The target was bacterial translation initiation factor IF-3, or possibly one domain of it: MCKIMDYGKYKFEQKKKEKEAKKKQRAKMQNVKEIKFRVKIEDHDYRTKVKHIREFIEDGDKVKVWIWFRGRENVHPEIGERLAHRIIEDLSDIAKVEKPPKKEGRNMIFTLVPKQ

The starting binder was a nanobody of 125 residues: QVQLVETGGGLVQTGGSLRLSCKASGRTFIIVLVGWFRQAPGKERDFVAKIFAAGSKTTYADSVKGRFTISRDNASNMVYLLMNNLKPEDTAVYYCAASEYGSGDSTEPSDFNYWGQGTQVTVSS

Here is the predicted structure of the unmutated complex.
């Protein structure tokens, strides 16, 4: 029975446990910053907010990102998903995802932490 | 939950080309990173290439750089690995993998939490 165990899934679960223990220790010593994006954010404001996230991450802070939807935008969560993935990609050189994007009411929320 | 299915493997002559496909299904919006790994008999799974969900940033293992291209179709949740100028040492089972938590540094099998079942690529002399 042991030889039918999924190797990749087993290794992932082991590493996940180790990473979660490390994250708990670091979180006790971090500040948490919050930043909000309109789902229809224009490019200049986008780049300004991404620069601020970069500065927070470089300072060792955890960043909680909110993407908020107005009116009928709320029935189109895919717009927020694309924005979240764009932010994650743009910051991937210095940050990793702690909590993946999740829609909660009129907000899409995810969390970034410094890379280790 | 996310399921990954690879297709496109087969037998090809040295210098030939193949295109592998990986279809993701389920709760795919939580996936931030998709990659390809390969495993020759008796060896560890080795990193081949990865692409972020937004589809612009890619990373390649040195042994495949310039020969392989990873790409993503945002609308269909398909990730492709175009393999050109194949060599016998590229012979392996190729696995699609995905991560909810990955970063630019994620290149180890332990960084990926979803795996496909693999597709065989055999490059003959």
């Amino acid at each position: 029975m042991c030889k039918i165990m999924d190797y990749g899934k087993y290794k992932f679960e082991q590493k996940k446990k180790e990473k979660e223990a490390k994250k708990k220790q670091r979180a006790k010593m971090q500040n948490v910053k919050e930043i909000k994006f309109r789902v229809k954010i224009e490019d200049h404001d986008y780049r300004t907010k991404v620069k601020h996230i970069r500065e927070f991450i470089e300072d060792g802070d955890k960043v909680k990102v909110w993407i908020w939807f107005r009116g009928r935008e709320n029935v189109h969560p895919e717009i927020g998903e694309r924005l979240a993935h764009r932010i994650i990609e743009d910051l991937s050189d210095i940050a990793k995802v702690e909590k993946p994007p999740k829609k909660e009411g009129r907000n899409m929320i995810f969390t970034l932490v410094p890379k280790q | 939950q996310v399921q990954l299915v690879e297709t496109g493997g087969g037998l090809v002559q040295t210098g030939g080309s193949l295109r592998l496909s990986c279809k993701a299904s389920g709760r795919t919006f939580i996936i931030v990173l998709v990659g390809w790994f390969r495993q020759a008999p008796g060896k560890e799974r080795d990193f081949v290439a990865k692409i972020f969900a937004a589809g612009s940033k890619t990373t390649y293992a040195d042994s495949v750089k310039g020969r392989f291209t990873i790409s993503r179709d945002n609308a269909s949740n398909m990730v492709y690995l175009l393999m050109n100028n194949l060599k016998p040492e590229d012979t392996a089972v190729y696995y699609c993998a995905a991560s909810e938590y990955g970063s630019g540094d994620s290149t180890e099998p332990s960084d990926f939490n979803y795996w496909g079942q693999g597709t065989q690529v055999t490059v003959s002399s």

The site centred on a target helix bearing E81, H85, I88, E89 and S92, together with the neighbouring strand residues K96 and V97 and the loop residues P100 and K115. The nanobody's first binding loop, CDR1, lay against target E81, H85, I88, V97 and P100. CDR2 gathered around target E89, while CDR3 reached target S92, the strand and K115. Residues are numbered sequentially along each chain, without an antibody numbering scheme.

All structures and binding effects described here were predicted rather than measured, and they may be mistaken. Each mutant carried its edits in the nanobody and was compared with the baseline, the best design up to that point.

The mutant G55N+S110E was predicted to bind more weakly than the starting design, which remained the baseline. In CDR2, G55 had hydrogen-bonded through its backbone to target E89, while S110 in CDR3 had only grazed target K11 and K15. A glutamate near lysines might seem attractive, but the mutant could not be placed reliably on the target. Replacing the glycine may have strained CDR2, although the two effects could not be separated.

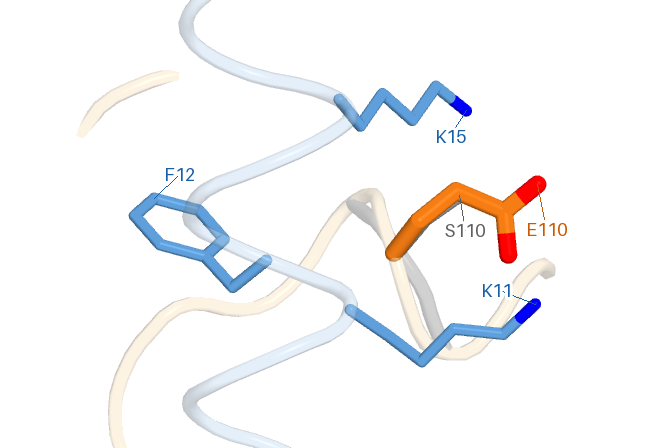
S110E near target K11, F12 and K15, with the mutant laid onto the earlier design's pose, the old side chain in gray, the new one in orange and target residues in blue. Throughout, dashed lines are the polar contacts of just the one model drawn; the text goes by what most predictions agree on, which may be fewer bonds.

F29S gave tighter predicted binding and became the baseline. Like the phenylalanine before it, this CDR1 serine touched target E81 and hydrogen-bonded through its backbone to target H85, so neither contact required an aromatic ring. Elsewhere, nanobody E100 came to rest against target P100. The smaller residue may have let the loops settle a little differently.

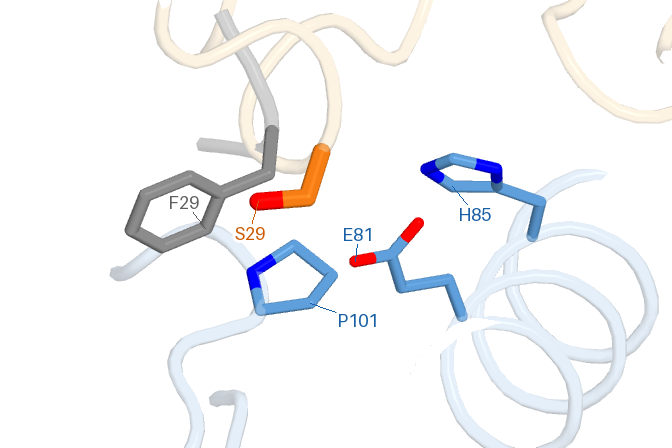
F29S with target E81, H85 and P101.

With N113V, predicted binding became much weaker, and the edit was dropped. Nanobody N113, in CDR3, had no persistent contact with the target in the baseline, yet the mutant had no dependable binding arrangement. The contacts did not explain this loss; one possibility is that the asparagine helped to shape its own loop.

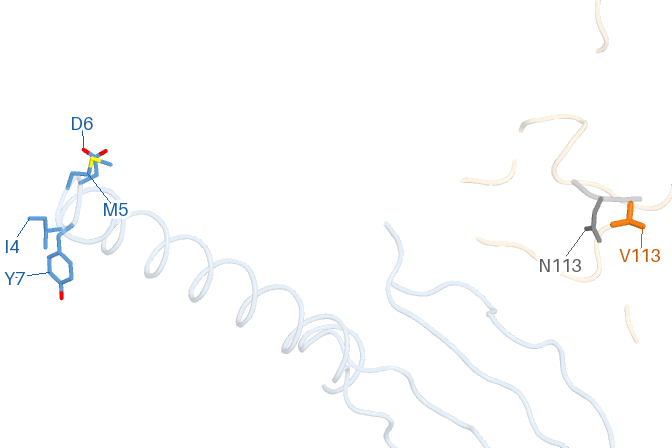
N113V with target I4, M5, D6 and Y7.

The pair F52Y+N113F was also predicted to bind far more weakly and was set aside. In CDR2, the ring of F52 had rested against target E89 and S92, whereas N113 had made no lasting contact. The mutant's position on the target was uncertain. The tyrosine hydroxyl might have crowded the helix, but another hydrophobic replacement of N113 could equally have been responsible.

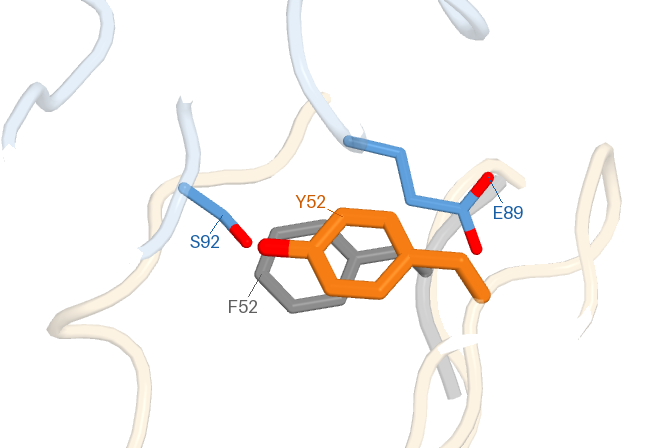
F52Y with target E89 and S92.

Y101W greatly weakened predicted binding, leaving the baseline unchanged. The tyrosine in CDR3 had lain against target E98, and with tryptophan no trustworthy model of the complex emerged. Because this edit stood alone, it suggested that the larger double ring was hard to accommodate beside the target strand.

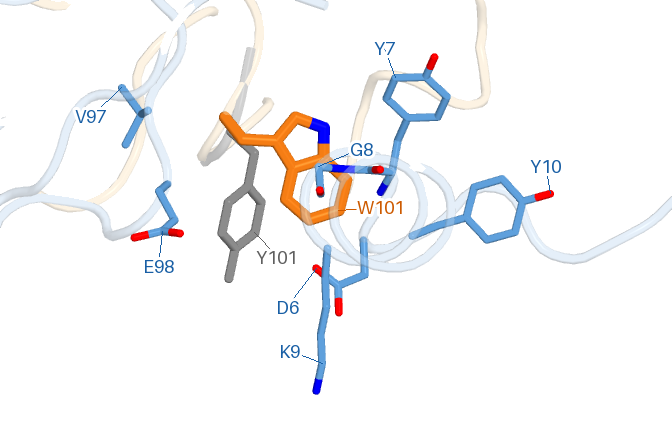
Y101W laid onto the earlier design's pose, with target residues including Y7, V97 and E98.

The mutant S56R+G104A was predicted to bind more tightly, and both edits were carried forward. In CDR2, R56 kept the serine's backbone hydrogen bond to target E89 and also lay against that residue, though it brought a positive charge near target R86. In CDR3, A104 retained the glycine's backbone-to-backbone hydrogen bond with target S92 and added a close contact there. Nanobody S29 also gained a backbone hydrogen bond to target E81. Each edit thus added contact surface while preserving an existing bond, a plausible source of the gain, but neither was tested alone.

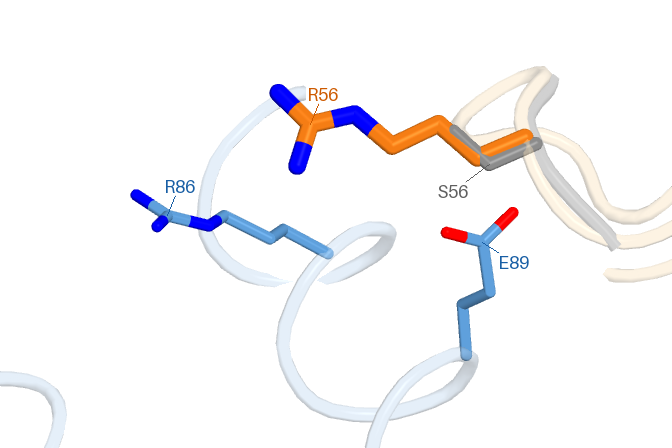
S56R with target R86 and E89.

For K57D+Y101I, the prediction was much weaker binding, and neither edit was kept. In CDR2, K57 had lain along target E89 and formed hydrogen bonds with it and with target S92, while Y101 in CDR3 had touched target E98 and P100. The mutant could not be positioned with confidence. Aspartate is too short to reproduce a lysine's reach and would bring negative charge toward target E89, making it a reasonable suspect, though the isoleucine may have contributed.

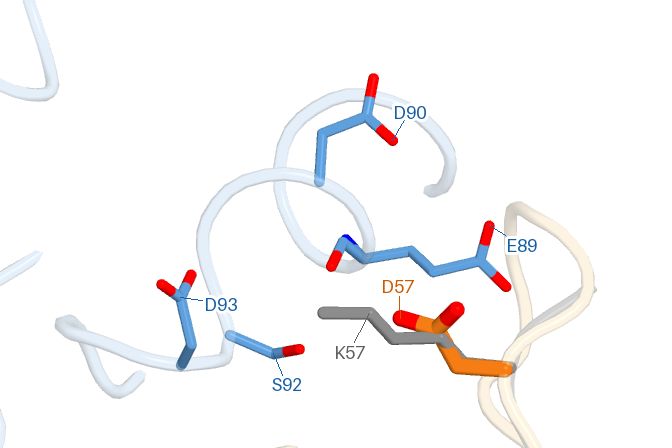
K57D laid onto the earlier design's pose, with target E89, D90, S92 and D93.

V34T+Y101T was predicted to bind much more tightly and became the new baseline. Nanobody position 34, in CDR1, had no stable target contact before or after the edit. At position 101, the tyrosine's contacts with target E98 and P100 gave way to contact with target V97, including a hydrogen bond between the two backbones. Threonine is compact and favors an extended backbone, so it may have let CDR3 draw up to the target strand in a way that tyrosine and tryptophan did not. The new contacts pointed to Y101T, but an indirect contribution from V34T could not be excluded.

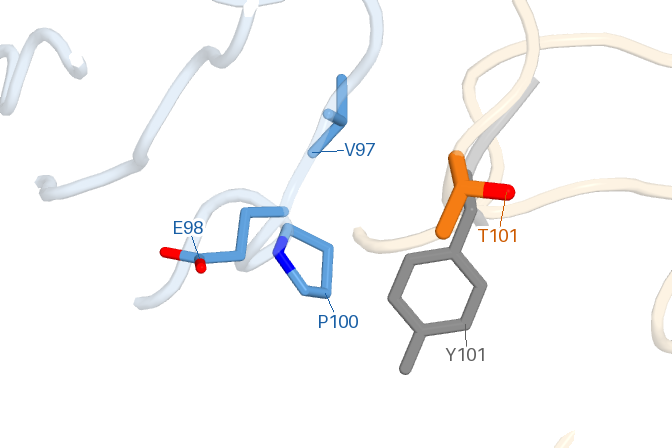
Y101T with target V97, E98 and P100.

A54K+G102Q led to far weaker predicted binding and was discarded. In CDR2, A54 had nestled against target H85 and E89, and in CDR3, G102 had just brushed target K96. No reliable complex was obtained after both small residues were replaced with long ones. The lysine may have lacked room against the helix, or the glutamine may have disturbed the backbone next to nanobody T101.

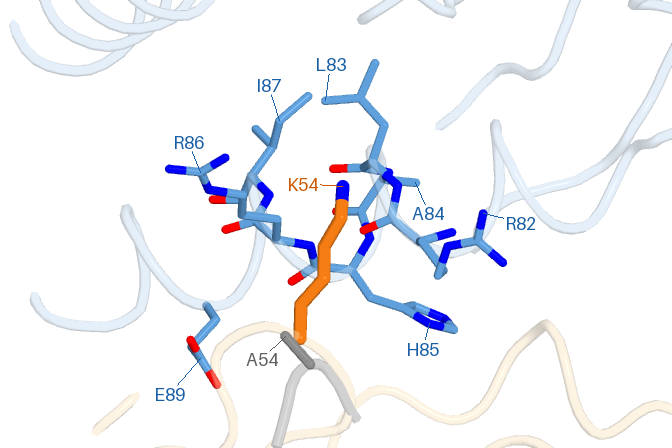
A54K laid onto the earlier design's pose, with target residues including R82, H85, R86 and E89.

The mutant F52L+G55M was likewise predicted to bind much more weakly, so the baseline stood. Both edits fell in CDR2, where F52 had covered target E89 and S92 and the backbone of G55 had bonded to target E89. How the mutant would sit was unclear. Leucine is hydrophobic but lacks a flat ring, and methionine adds bulk where there had been no side chain; either could have spoiled the fit.

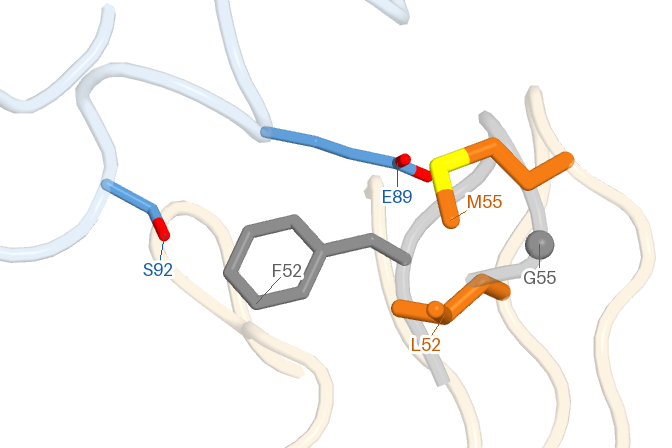
F52L+G55M with target E89 and S92.

Predicted binding fell sharply with S29A+F52R, which was not retained. Nanobody S29 had contacted target E81 and H85, and F52 had contacted target E89 and S92, but the mutant yielded no credible arrangement to compare. Although arginine could in principle pair with target E89, a flexible charged chain may have been a poor substitute for the ring. The alanine's share of the loss was unknown.

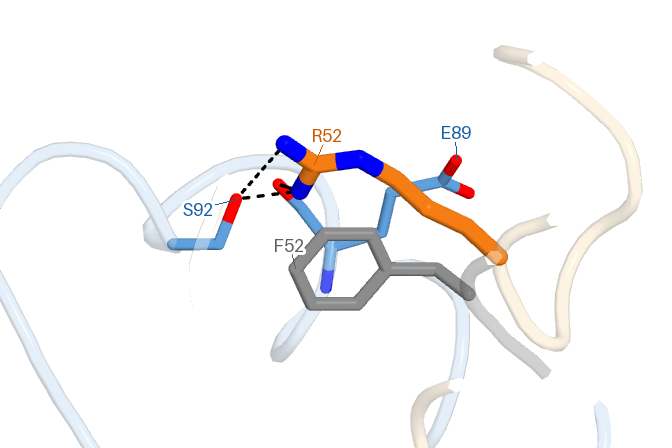
F52R with target E89 and S92.

F52K+A53S, too, was expected to bind far more weakly and was rejected. These neighbouring CDR2 residues had presented nonpolar surfaces to the helix, F52 to target E89 and S92 and A53 to target H85. With both made polar, the nanobody had no well-defined place on the target. Burying polar groups costs their interactions with water, which may explain the result without showing which edit mattered more.

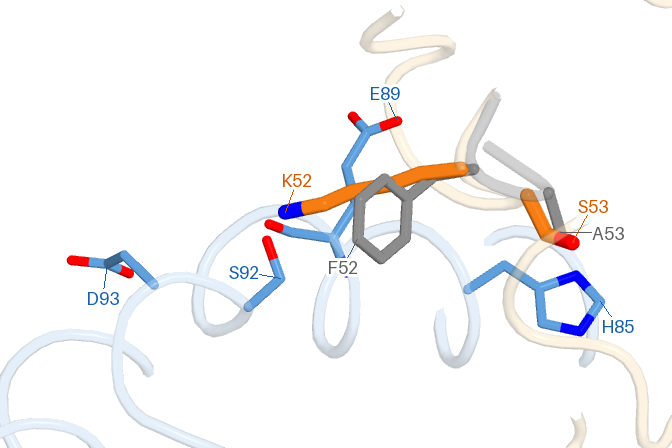
F52K+A53S laid onto the earlier design's pose, with target H85, E89, S92 and D93.

The single edit S103Q was predicted to weaken binding and was not adopted. The CDR3 glutamine touched target K96 and K115, as serine had. Nanobody R56 gained salt bridges to target E89 and D90, and nanobody S29 gained a hydrogen bond to the backbone of target P101. However, nanobody T101 no longer nestled against target V97, nor nanobody D105 against target K115. The longer side chain may have shifted CDR3, costing more in close fit than the new polar contacts returned.

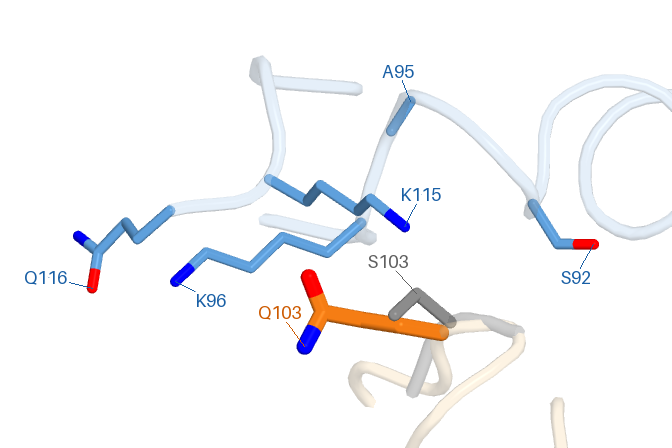
S103Q with target S92, A95, K96, K115 and Q116.

The reversion S29F left predicted binding about the same, and serine stayed in the baseline. Phenylalanine kept the contact with target E81 and the backbone hydrogen bond to target H85, and it also reached target P101. Serine's earlier advantage was no longer apparent, which suggested that the value of this CDR1 edit depended on the rest of the nanobody.

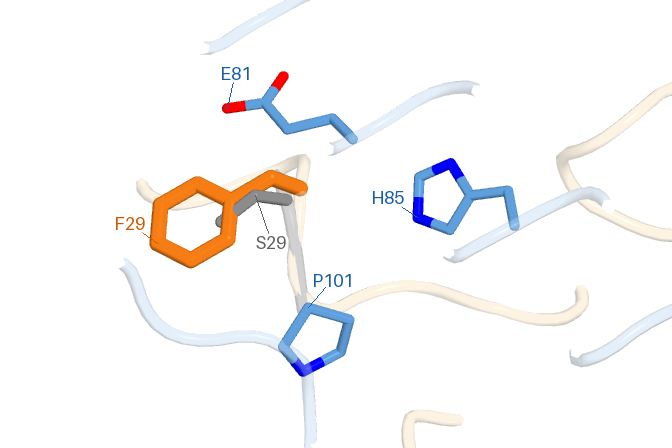
S29F with target E81, H85 and P101.

With I30F, the mutant was predicted to bind about as tightly as the baseline, which was retained. In CDR1, isoleucine had touched target P100; phenylalanine did so too and extended to target K102. Nanobody S29 also gained a hydrogen bond to the backbone of target P101. This position apparently had room for either hydrophobic residue, but the added contacts brought no clear benefit.

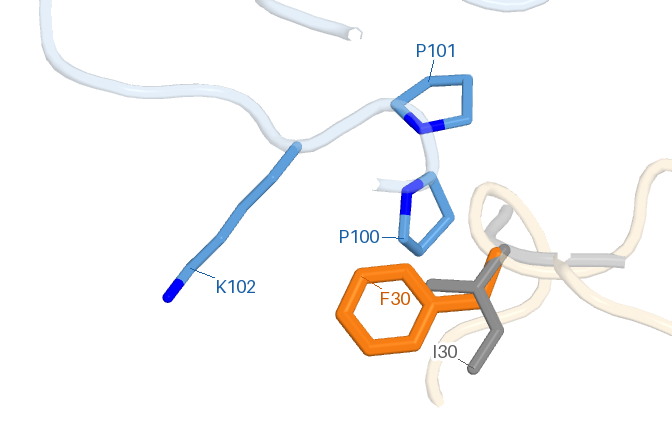
I30F with target P100, P101 and K102.

G55L on its own was predicted to bind much more weakly and was dropped. The glycine had offered its backbone to target E89, and the leucine mutant could not be seated reliably. This isolated a position that had previously been changed only in pairs. Glycine permits tight turns and close approaches, and a need for either would fit the losses seen with asparagine, methionine and leucine.

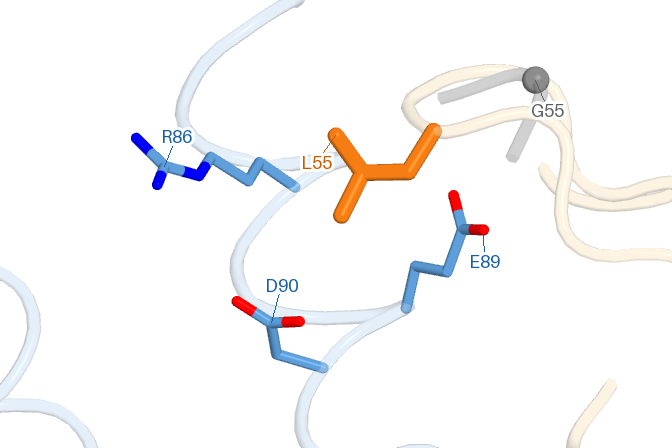
G55L with target R86, E89 and D90.

For R27K+F52Y, predicted binding was far weaker, and the baseline was kept. In CDR1, R27 had placed its positive charge near target K102, whereas the lysine made no sustained contact. Nanobody Y52 still lay against target E89 and S92, but nanobody A104 lost its snug contact with target S92. The added hydroxyl may have disturbed the fit where CDR2 and CDR3 met, although the contacts only partly explained so large a loss and R27K could not be cleared.

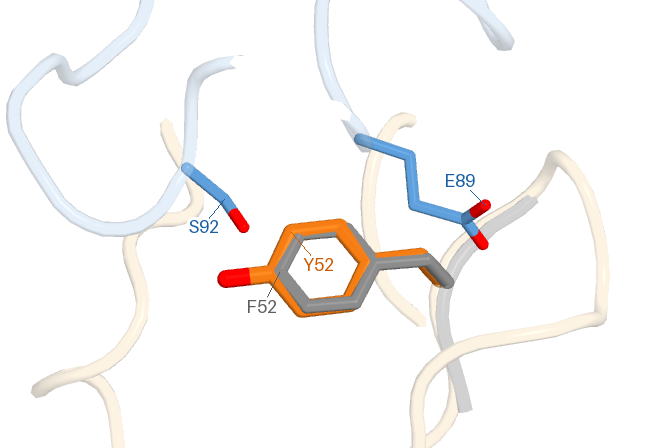
F52Y with target E89 and S92.

The best design overall was the baseline reached with V34T+Y101T. It carried F29S+V34T+S56R+Y101T+G104A, had a confidently modelled interface, and was predicted to bind much more tightly than the starting nanobody.

Its sequence was: QVQLVETGGGLVQTGGSLRLSCKASGRTSIIVLTGWFRQAPGKERDFVAKIFAAGRKTTYADSVKGRFTISRDNASNMVYLLMNNLKPEDTAVYYCAASETGSADSTEPSDFNYWGQGTQVTVSS

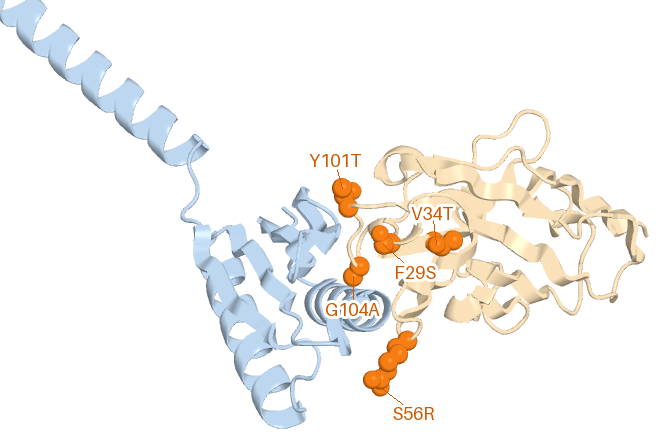
The whole final complex, with the target in pale blue, the nanobody in pale orange and the side chains that differ from the start as orange spheres.

Against this target, the predictions favored a close-fitting CDR2 around target H85, E89 and S92. That meant nanobody F52 for a flat nonpolar surface, small A53 and A54 against the helix, G55 with no side chain, and long, positive R56 and K57 beside target E89. Every mutant that replaced nanobody F52 was predicted to bind far more weakly, though each carried a second edit. In CDR3, the favored residues were compact: T101, alongside T34 in CDR1, with its backbone bonded to target V97, S103 beside target K96, and A104 against target S92. Nanobody D105 supplied a salt bridge to target K115. In CDR1, V32 provided hydrophobic contact with target I88 and V97, while positions 29 and 30 were more tolerant, accepting phenylalanine in the improved design.

The clearest edits to avoid were those predicted to weaken binding on their own: leucine at nanobody position 55, tryptophan at 101, glutamine at 103 and valine at 113. Paired edits also cast doubt on a long side chain at nanobody position 54 or 102 and an acid at 57. Overall, the predictions favored preserving backbone hydrogen bonds and a snug fit to the helix and strand over adding bulk or extra charged contacts.